Designing a minibinder for a Streptomyces DUF2254 family protein

How can a small protein grip a helical surface where oily side chains lie among acids, amides and histidines? Covering the oily parts frees them from water, but any polar group buried along the way needs a new partner. That is the problem posed by this site on a DUF2254 family protein from Streptomyces.

The target sequence: MADAVSEAVRTGPERTDLQDVAFGLRQLTDIAAKALSPGINDPTTAVHALSHSAALLCEMVRQDLGPRLLRDDDEQVRAVLRRPDLRDLLDLAVSQPLRYGAAEPAVLTRIAMLLRELSWCSAPDQHPPIAAALARLRSTIDTQNFQATEHMRLTELIALVDEALAGRWTHGRSR

The starting binder, 68 residues long: SKEEVANNRLARLVLKLHIDLIMKGDDDPSKMTEDQYRELKSNFKKSFGLEFKDKEEVIEFAKEVLAQ

The two are predicted to dock like this:
Amino acid sequence: MADAVSEAVRTGPERTDLQDVAFGLRQLTDIAAKALSPGINDPTTAVHALSHSAALLCEMVRQDLGPRLLRDDDEQVRAVLRRPDLRDLLDLAVSQPLRYGAAEPAVLTRIAMLLRELSWCSAPDQHPPIAAALARLRSTIDTQNFQATEHMRLTELIALVDEALAGRWTHGRSR
Amino acid sequence: SKEEVANNRLARLVLKLHIDLIMKGDDDPSKMTEDQYRELKSNFKKSFGLEFKDKEEVIEFAKEVLAQ
């Protein structure tokens, strides 16, 4: 108990671990965006960065996200931790890769897989931000001129995310 | 501090993922190129405020991160 609380609470001049991790997630996203620039055009690196972001997000949702009230033995509030919520983290992880990778089926595929994986790792009350990100992905796909076969494959991936959000693939997860 | 960051579970995961991505999956930090060193140094500073004086310090830190 004390060690877990100590890891969750950091104050003073040092940043909290969750805030530092969110900055780390931003750096993975910047690597993905740079890899997709016209001078580089390396979607494989972008996909690897998104895979790392997915792993990181799935670990982060196992932590309590957003502001947290810390109470002492008398149930008195002693601290409020200002922490990013899942909506903030998803915006950090997917907004730039989605924007810069909109024409890359491999990137869109990895984003869909990221959302599916995150749906499995998170609780139903954490699903609304995931659904919002899926809506952005769907909108991006619909604005591209992908060939019919590619469009159908991407649409099937979106359907798999919808199924994960509906809870049809439940995995043991503690809250 | 570098030790505190490397011993935190989530921070270490971030560090491991940055090392893996920048080194293209090579798990030997001693093989770090100058470009990889500069990128890792920049990312560690941006993410965790860490400062490194030279490539050897970054190599040793990466080894410690990966060894845990």

Every structure and every change in binding here is computed, with nothing measured at the bench. The binder meets the target mainly through its second and third helices. Each variant makes swaps in the incumbent, the best binder so far, and is compared with it.

Problem: Is binding impaired by K to Q at position 46? This third-helix lysine rests against the target's Q27.

Solution: Yes, it is predicted to be severely impaired, and the variant cannot be placed reliably on the target. Glutamine is shorter and uncharged, but the original contact does not explain so large a loss.

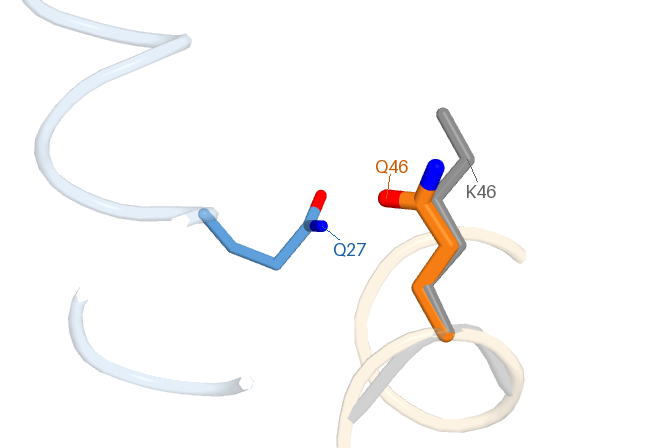
K to Q at position 46 near target Q27, overlaid on the earlier pose, with the old side chain gray, the new one orange and target residues blue. The close-ups each come from a single predicted structure, whose polar contacts are dashed; a bond that most other predictions lack is treated as absent in the text.

Problem: E to H at position 4 with L to I at position 17: keep or toss, binding-wise? Binder E4, in the first helix, has no lasting contact, while L17, in the second, lies against target H52.

Solution: Toss; predicted binding worsens sharply, leaving the pose uncertain. Isoleucine branches close to the backbone and may fit poorly here, though the swaps cannot be judged separately.

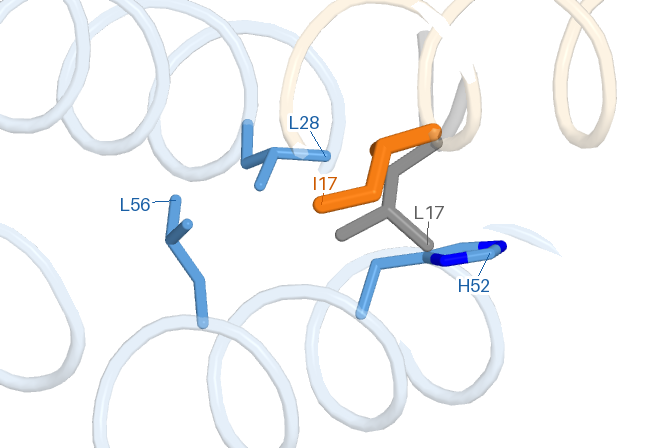
L to I at position 17, with target L28, H52 and L56.

Problem: What's the verdict on N to L at position 43 with D to N at position 54? Binder N43, in the third helix, grazes target Q27 and I31, and D54 sits in a loop without a regular target partner.

Solution: Unfavourable, with weaker predicted binding. No dependable pose emerges to show which swap is responsible, and the starting design remains the incumbent.

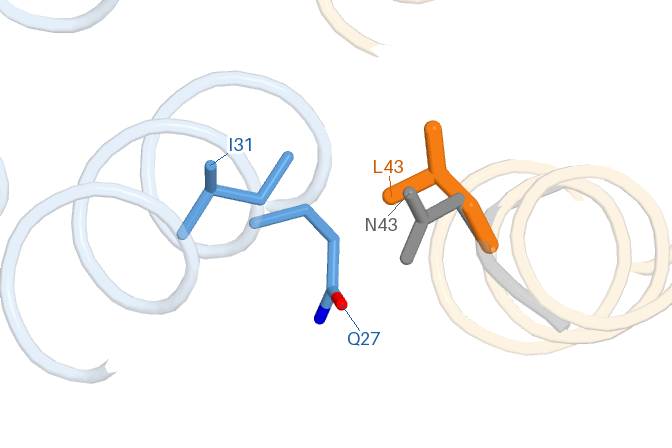
N to L at position 43, overlaid on the earlier pose beside target Q27 and I31.

Problem: Is binding impaired by L to G at position 17 with S to D at position 42? Binder L17 leans on target H52, while S42, in the third helix, makes no consistent contact.

Solution: Not at all; predicted binding is greatly enhanced, and both swaps are carried forward. Glycine only brushes target L28 and H52, and the new aspartate finds no steady partner. Binder R9 now presses against target E59, binder D20 against target H52, and binder N43 hydrogen-bonds to target Q27. Binder N8 and K46 lose their contacts with target D17 and Q27, respectively. Removing the leucine may let the helix settle more closely, although position 42 could also contribute.

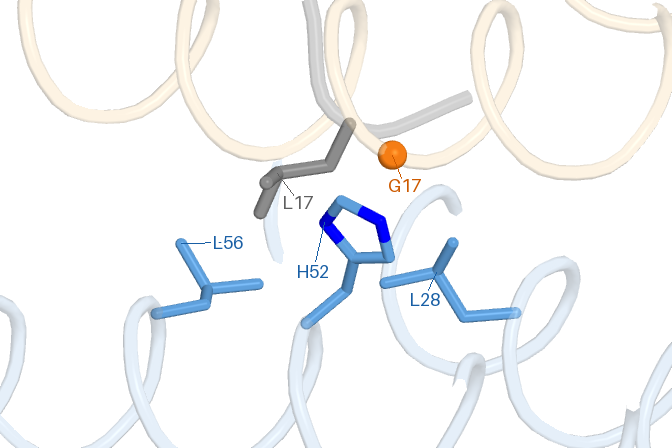
L to G at position 17, with target L28, H52 and L56.

Problem: S to N at position 47 with F to N at position 48: keep or toss? In the incumbent's third helix, S47 hydrogen-bonds to target Q27 and F48 lies against target D20.

Solution: Toss; modelled binding is far weaker, with no trustworthy placement. Losing the broad aromatic surface is a plausible cause, but either asparagine could be at fault.

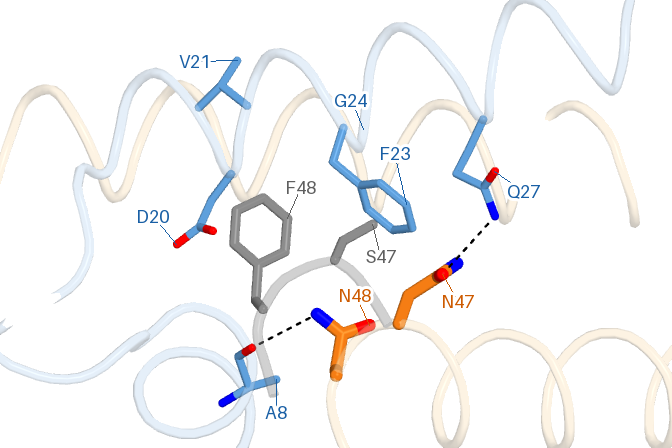
S to N at position 47 and F to N at position 48, near target D20, V21, F23, G24 and Q27.

Problem: What's the verdict on H to L at position 18? This second-helix histidine touches target G24, Q27 and L28, and hydrogen-bonds to the backbone of G24.

Solution: Favourable: predicted binding improves, and the swap joins the incumbent. Leucine retains only the contact with target L28. A nonpolar pairing may be worth more here than a hydrogen bond that requires stripping water from histidine.

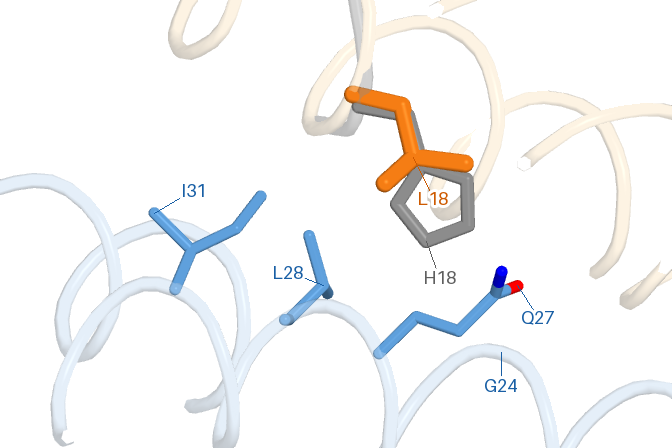
H to L at position 18, with target G24, Q27, L28 and I31.

Problem: Is binding impaired by N to L at position 43 with S to V at position 47? Both binder residues hydrogen-bond to target Q27, and N43 also rests against it.

Solution: No, it's enhanced in the prediction, and both swaps stay. Binder L43 lies against target Q27, while V47 meets target F23 and G24, apparently a useful trade of hydrogen bonds for nonpolar packing. Since L43 earlier appeared in a losing pair, the difference may come from valine, from retaining binder D54 or from the intervening swaps.

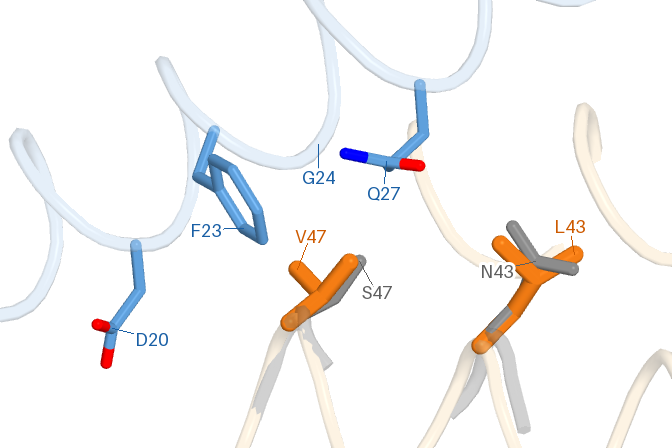
N to L at position 43 and S to V at position 47, with target D20, F23, G24 and Q27.

Problem: D to E at position 35 with E to K at position 56: keep or toss? These residues, in the binder's third and fourth helices, have no sustained contact with the target.

Solution: Either. Predicted binding is about the same, so the incumbent stands. Neither new side chain engages the target, which probably explains why even a charge reversal is tolerated.

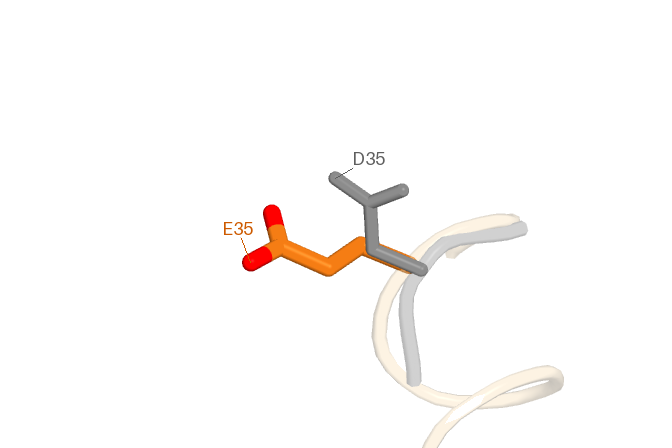
D to E at position 35, with no target residue near enough to draw.

Problem: What's the verdict on G to M at position 17 with L to V at position 18? Binder G17 skims target L28 and H52, and binder L18 rests on that same leucine.

Solution: Unfavourable, with much weaker computed binding. Methionine reaches target L28, H52, A55 and L56, but valine loses touch, the binder shifts, and its R9 no longer lies against target E59. Bulk at 17 may prop the helix away, or valine may be too short. New contacts do not guarantee a better fit.

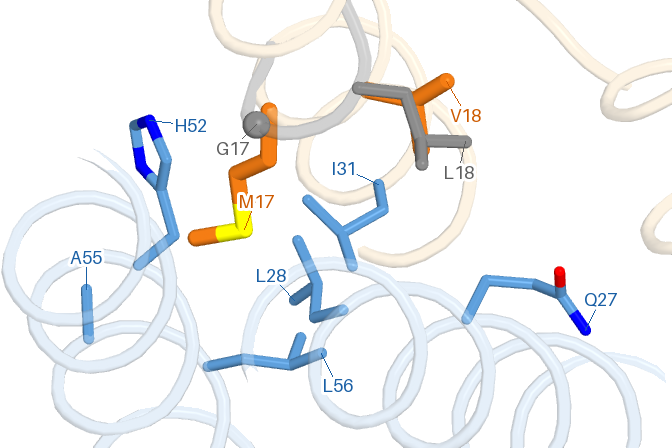
G to M at position 17 and L to V at position 18, with target Q27, L28, I31, H52, A55 and L56.

Problem: Is binding impaired by L to F at position 18 with L to Y at position 21? Binder L18 touches target L28, while L21, a turn further along, nestles among target I31, H48, A49 and H52.

Solution: Yes, predicted binding is impaired. Phenylalanine spans target G24, Q27 and L28, while tyrosine keeps I31 but exchanges the other partners for T45. Target Q27 gains a hydrogen bond from binder K46 and loses binder L43. Tyrosine may be too large for the leucine's niche, though this pair alone cannot establish that.

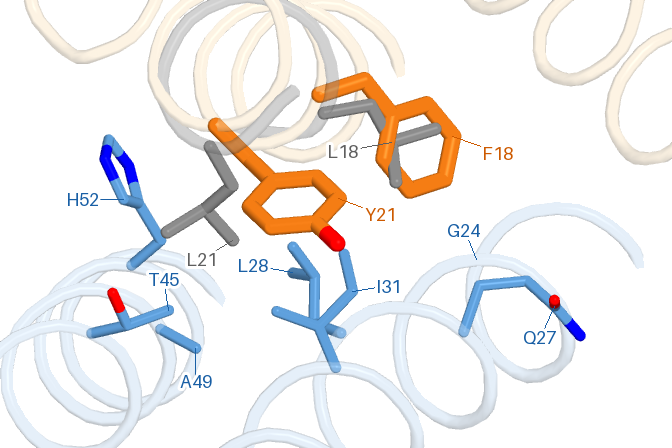
L to F at position 18 and L to Y at position 21, with target G24, Q27, L28, I31, T45, A49 and H52.

Problem: L to V at position 21: keep or toss? The leucine's target partners are again I31, H48, A49 and H52.

Solution: Either. Modelled binding is essentially unaffected, and leucine stays. Valine gives up target H52 but holds the others, suggesting that a smaller aliphatic side chain suffices.

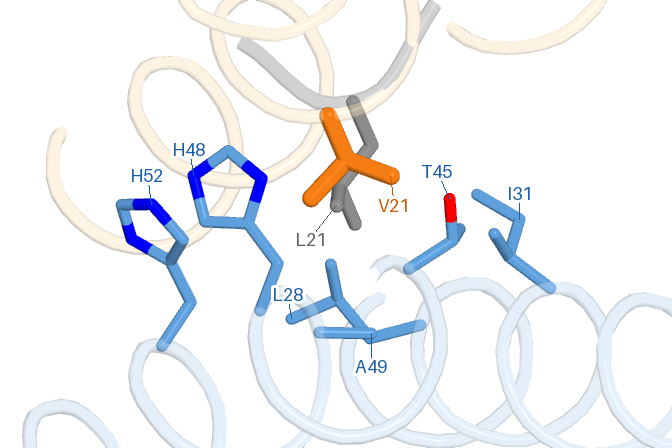
L to V at position 21, with target L28, I31, T45, H48, A49 and H52.

Problem: What's the verdict on R to I at position 9 with G to P at position 17? Binder R9, in the second helix, lies along target E59 and forms a salt bridge with it, close to the like charge of target R62. Binder G17 lightly touches target L28 and H52.

Solution: Unfavourable, with far weaker binding expected. Isoleucine touches target E59 without the charge pairing, and proline meets H52. In the shifted pose, binder L10 leaves target V21, E59 and M60. Binder L18 gains target Q27, and binder K24 and E39 form salt bridges with target D42 and K34, evidently without compensating. Proline may distort the helix, and the lost arginine may also matter.

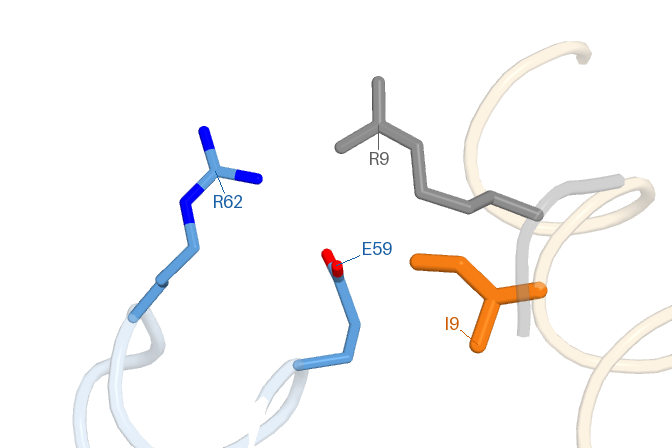
R to I at position 9, with target E59 and R62.

Problem: Is binding impaired by V to S at position 14? This second-helix valine fits against target V21, G24 and L56.

Solution: Yes, heavily so in the prediction. Serine keeps only L56, and the binder moves. Its R9, L43 and V47 lose packing against target E59, Q27 and G24, respectively. Its E3 gains a salt bridge to target R68, and its N7 and L18 reach target D17 and Q27. This lone swap suggests that valine anchors the helix in a way a small polar residue cannot.

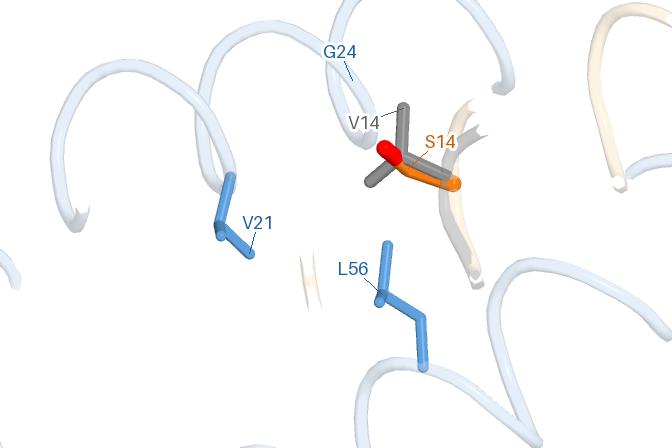
V to S at position 14, with target V21, G24 and L56.

Problem: L to F at position 10 with F to K at position 48: keep or toss? Binder L10, in the second helix, contacts target V21, E59, M60 and Q63, and F48 covers target D20.

Solution: Toss; predicted binding worsens greatly, even though lysine forms a salt bridge with target D20. Binder positions 10 and 14 both lose target V21, and binder V47 loses target G24. The charge pair seems a poor substitute for the disturbed packing, whichever swap disturbs it.

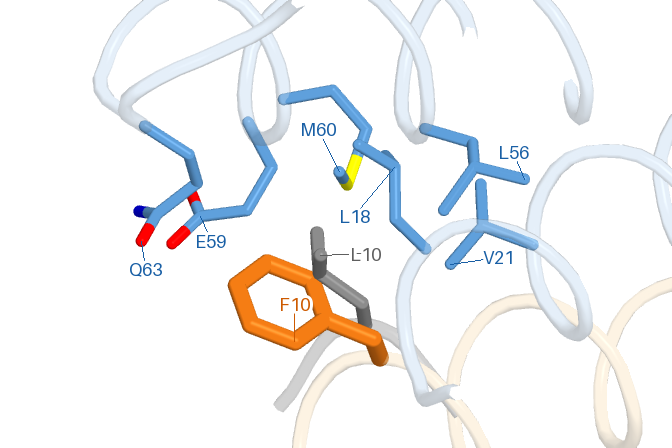
L to F at position 10, with target L18, V21, L56, E59, M60 and Q63.

Problem: What's the verdict on L to F at position 18 by itself? The incumbent's leucine touches target L28.

Solution: Neutral. Computed binding is about unchanged, and leucine stays. The ring adds target G24 and Q27 without evident benefit. Its acceptance here points to tyrosine at 21, alone or combined with this ring, as the earlier difficulty.

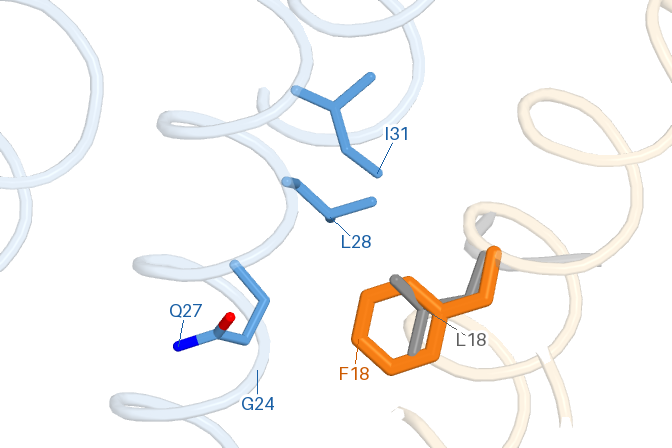
L to F at position 18, with target G24, Q27, L28 and I31.

Problem: Is binding impaired by L to G at position 13 with V to L at position 14? Binder L13 lies across target L56 and E59, and V14 meets target V21, G24 and L56.

Solution: Yes, predicted binding falls steeply, and the binder's placement becomes unclear. Glycine removes a packing surface and may loosen the helix, while leucine may overfill valine's space. Either could account for the loss.

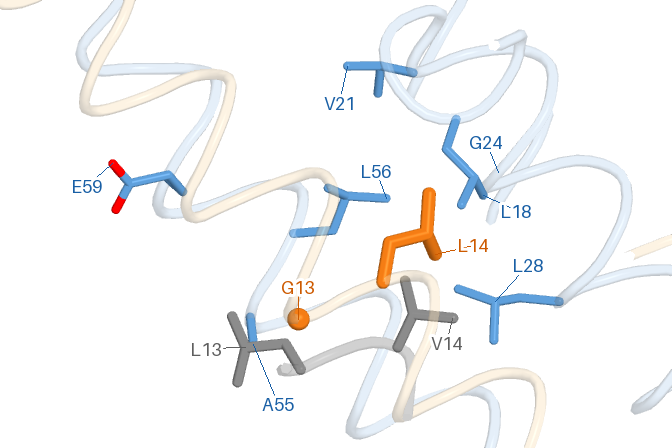
L to G at position 13 and V to L at position 14, near target V21, G24, L28, L56 and E59.

Problem: D to E at position 20: keep or toss? This aspartate in the binder's second helix both touches target H52 and hydrogen-bonds to it.

Solution: Either. Expected binding hardly changes, so aspartate stays. Glutamate makes the same contacts, suggesting room for a longer acid.

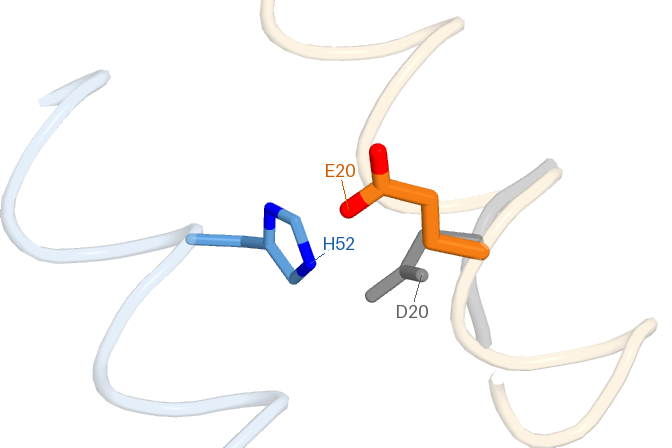
D to E at position 20, with target H52.

The best design overall carries L to G at position 17, H to L at position 18, S to D at position 42, N to L at position 43 and S to V at position 47. It is predicted to bind far better than the start, with a confidently modelled interface.

Its sequence: SKEEVANNRLARLVLKGLIDLIMKGDDDPSKMTEDQYRELKDLFKKVFGLEFKDKEEVIEFAKEVLAQ

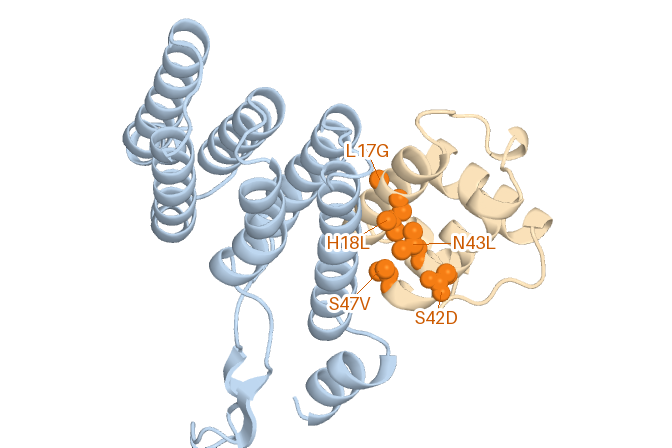
The whole final complex, with the target pale blue, the binder pale orange and side chains that differ from the start as orange spheres.

What does this target want from a binder? The predictions favour a second helix with a nonpolar face: L10, L13 and V14 over the patch around target V21, L56 and M60, leucine or phenylalanine at 18 against target L28, and leucine or valine at 21 by target I31 and A49. Glycine fares best at 17, though every swap there comes paired with another. Polar contacts flank this face, with binder N8 at target D17, binder R9 at target E59, and either acid at binder position 20 beside target H52.

On the third helix, the favoured design sets L43, K46, V47 and F48 against the stretch from target D20 to Q27. The predictions argue most directly against serine at binder position 14 and glutamine at 46. Paired swaps also caution against bulk or proline at 17, tyrosine at 21 and polar replacements for F48. Throughout, they appear to reward side chains sized to let the helices sit snugly more than they reward added contacts or salt bridges.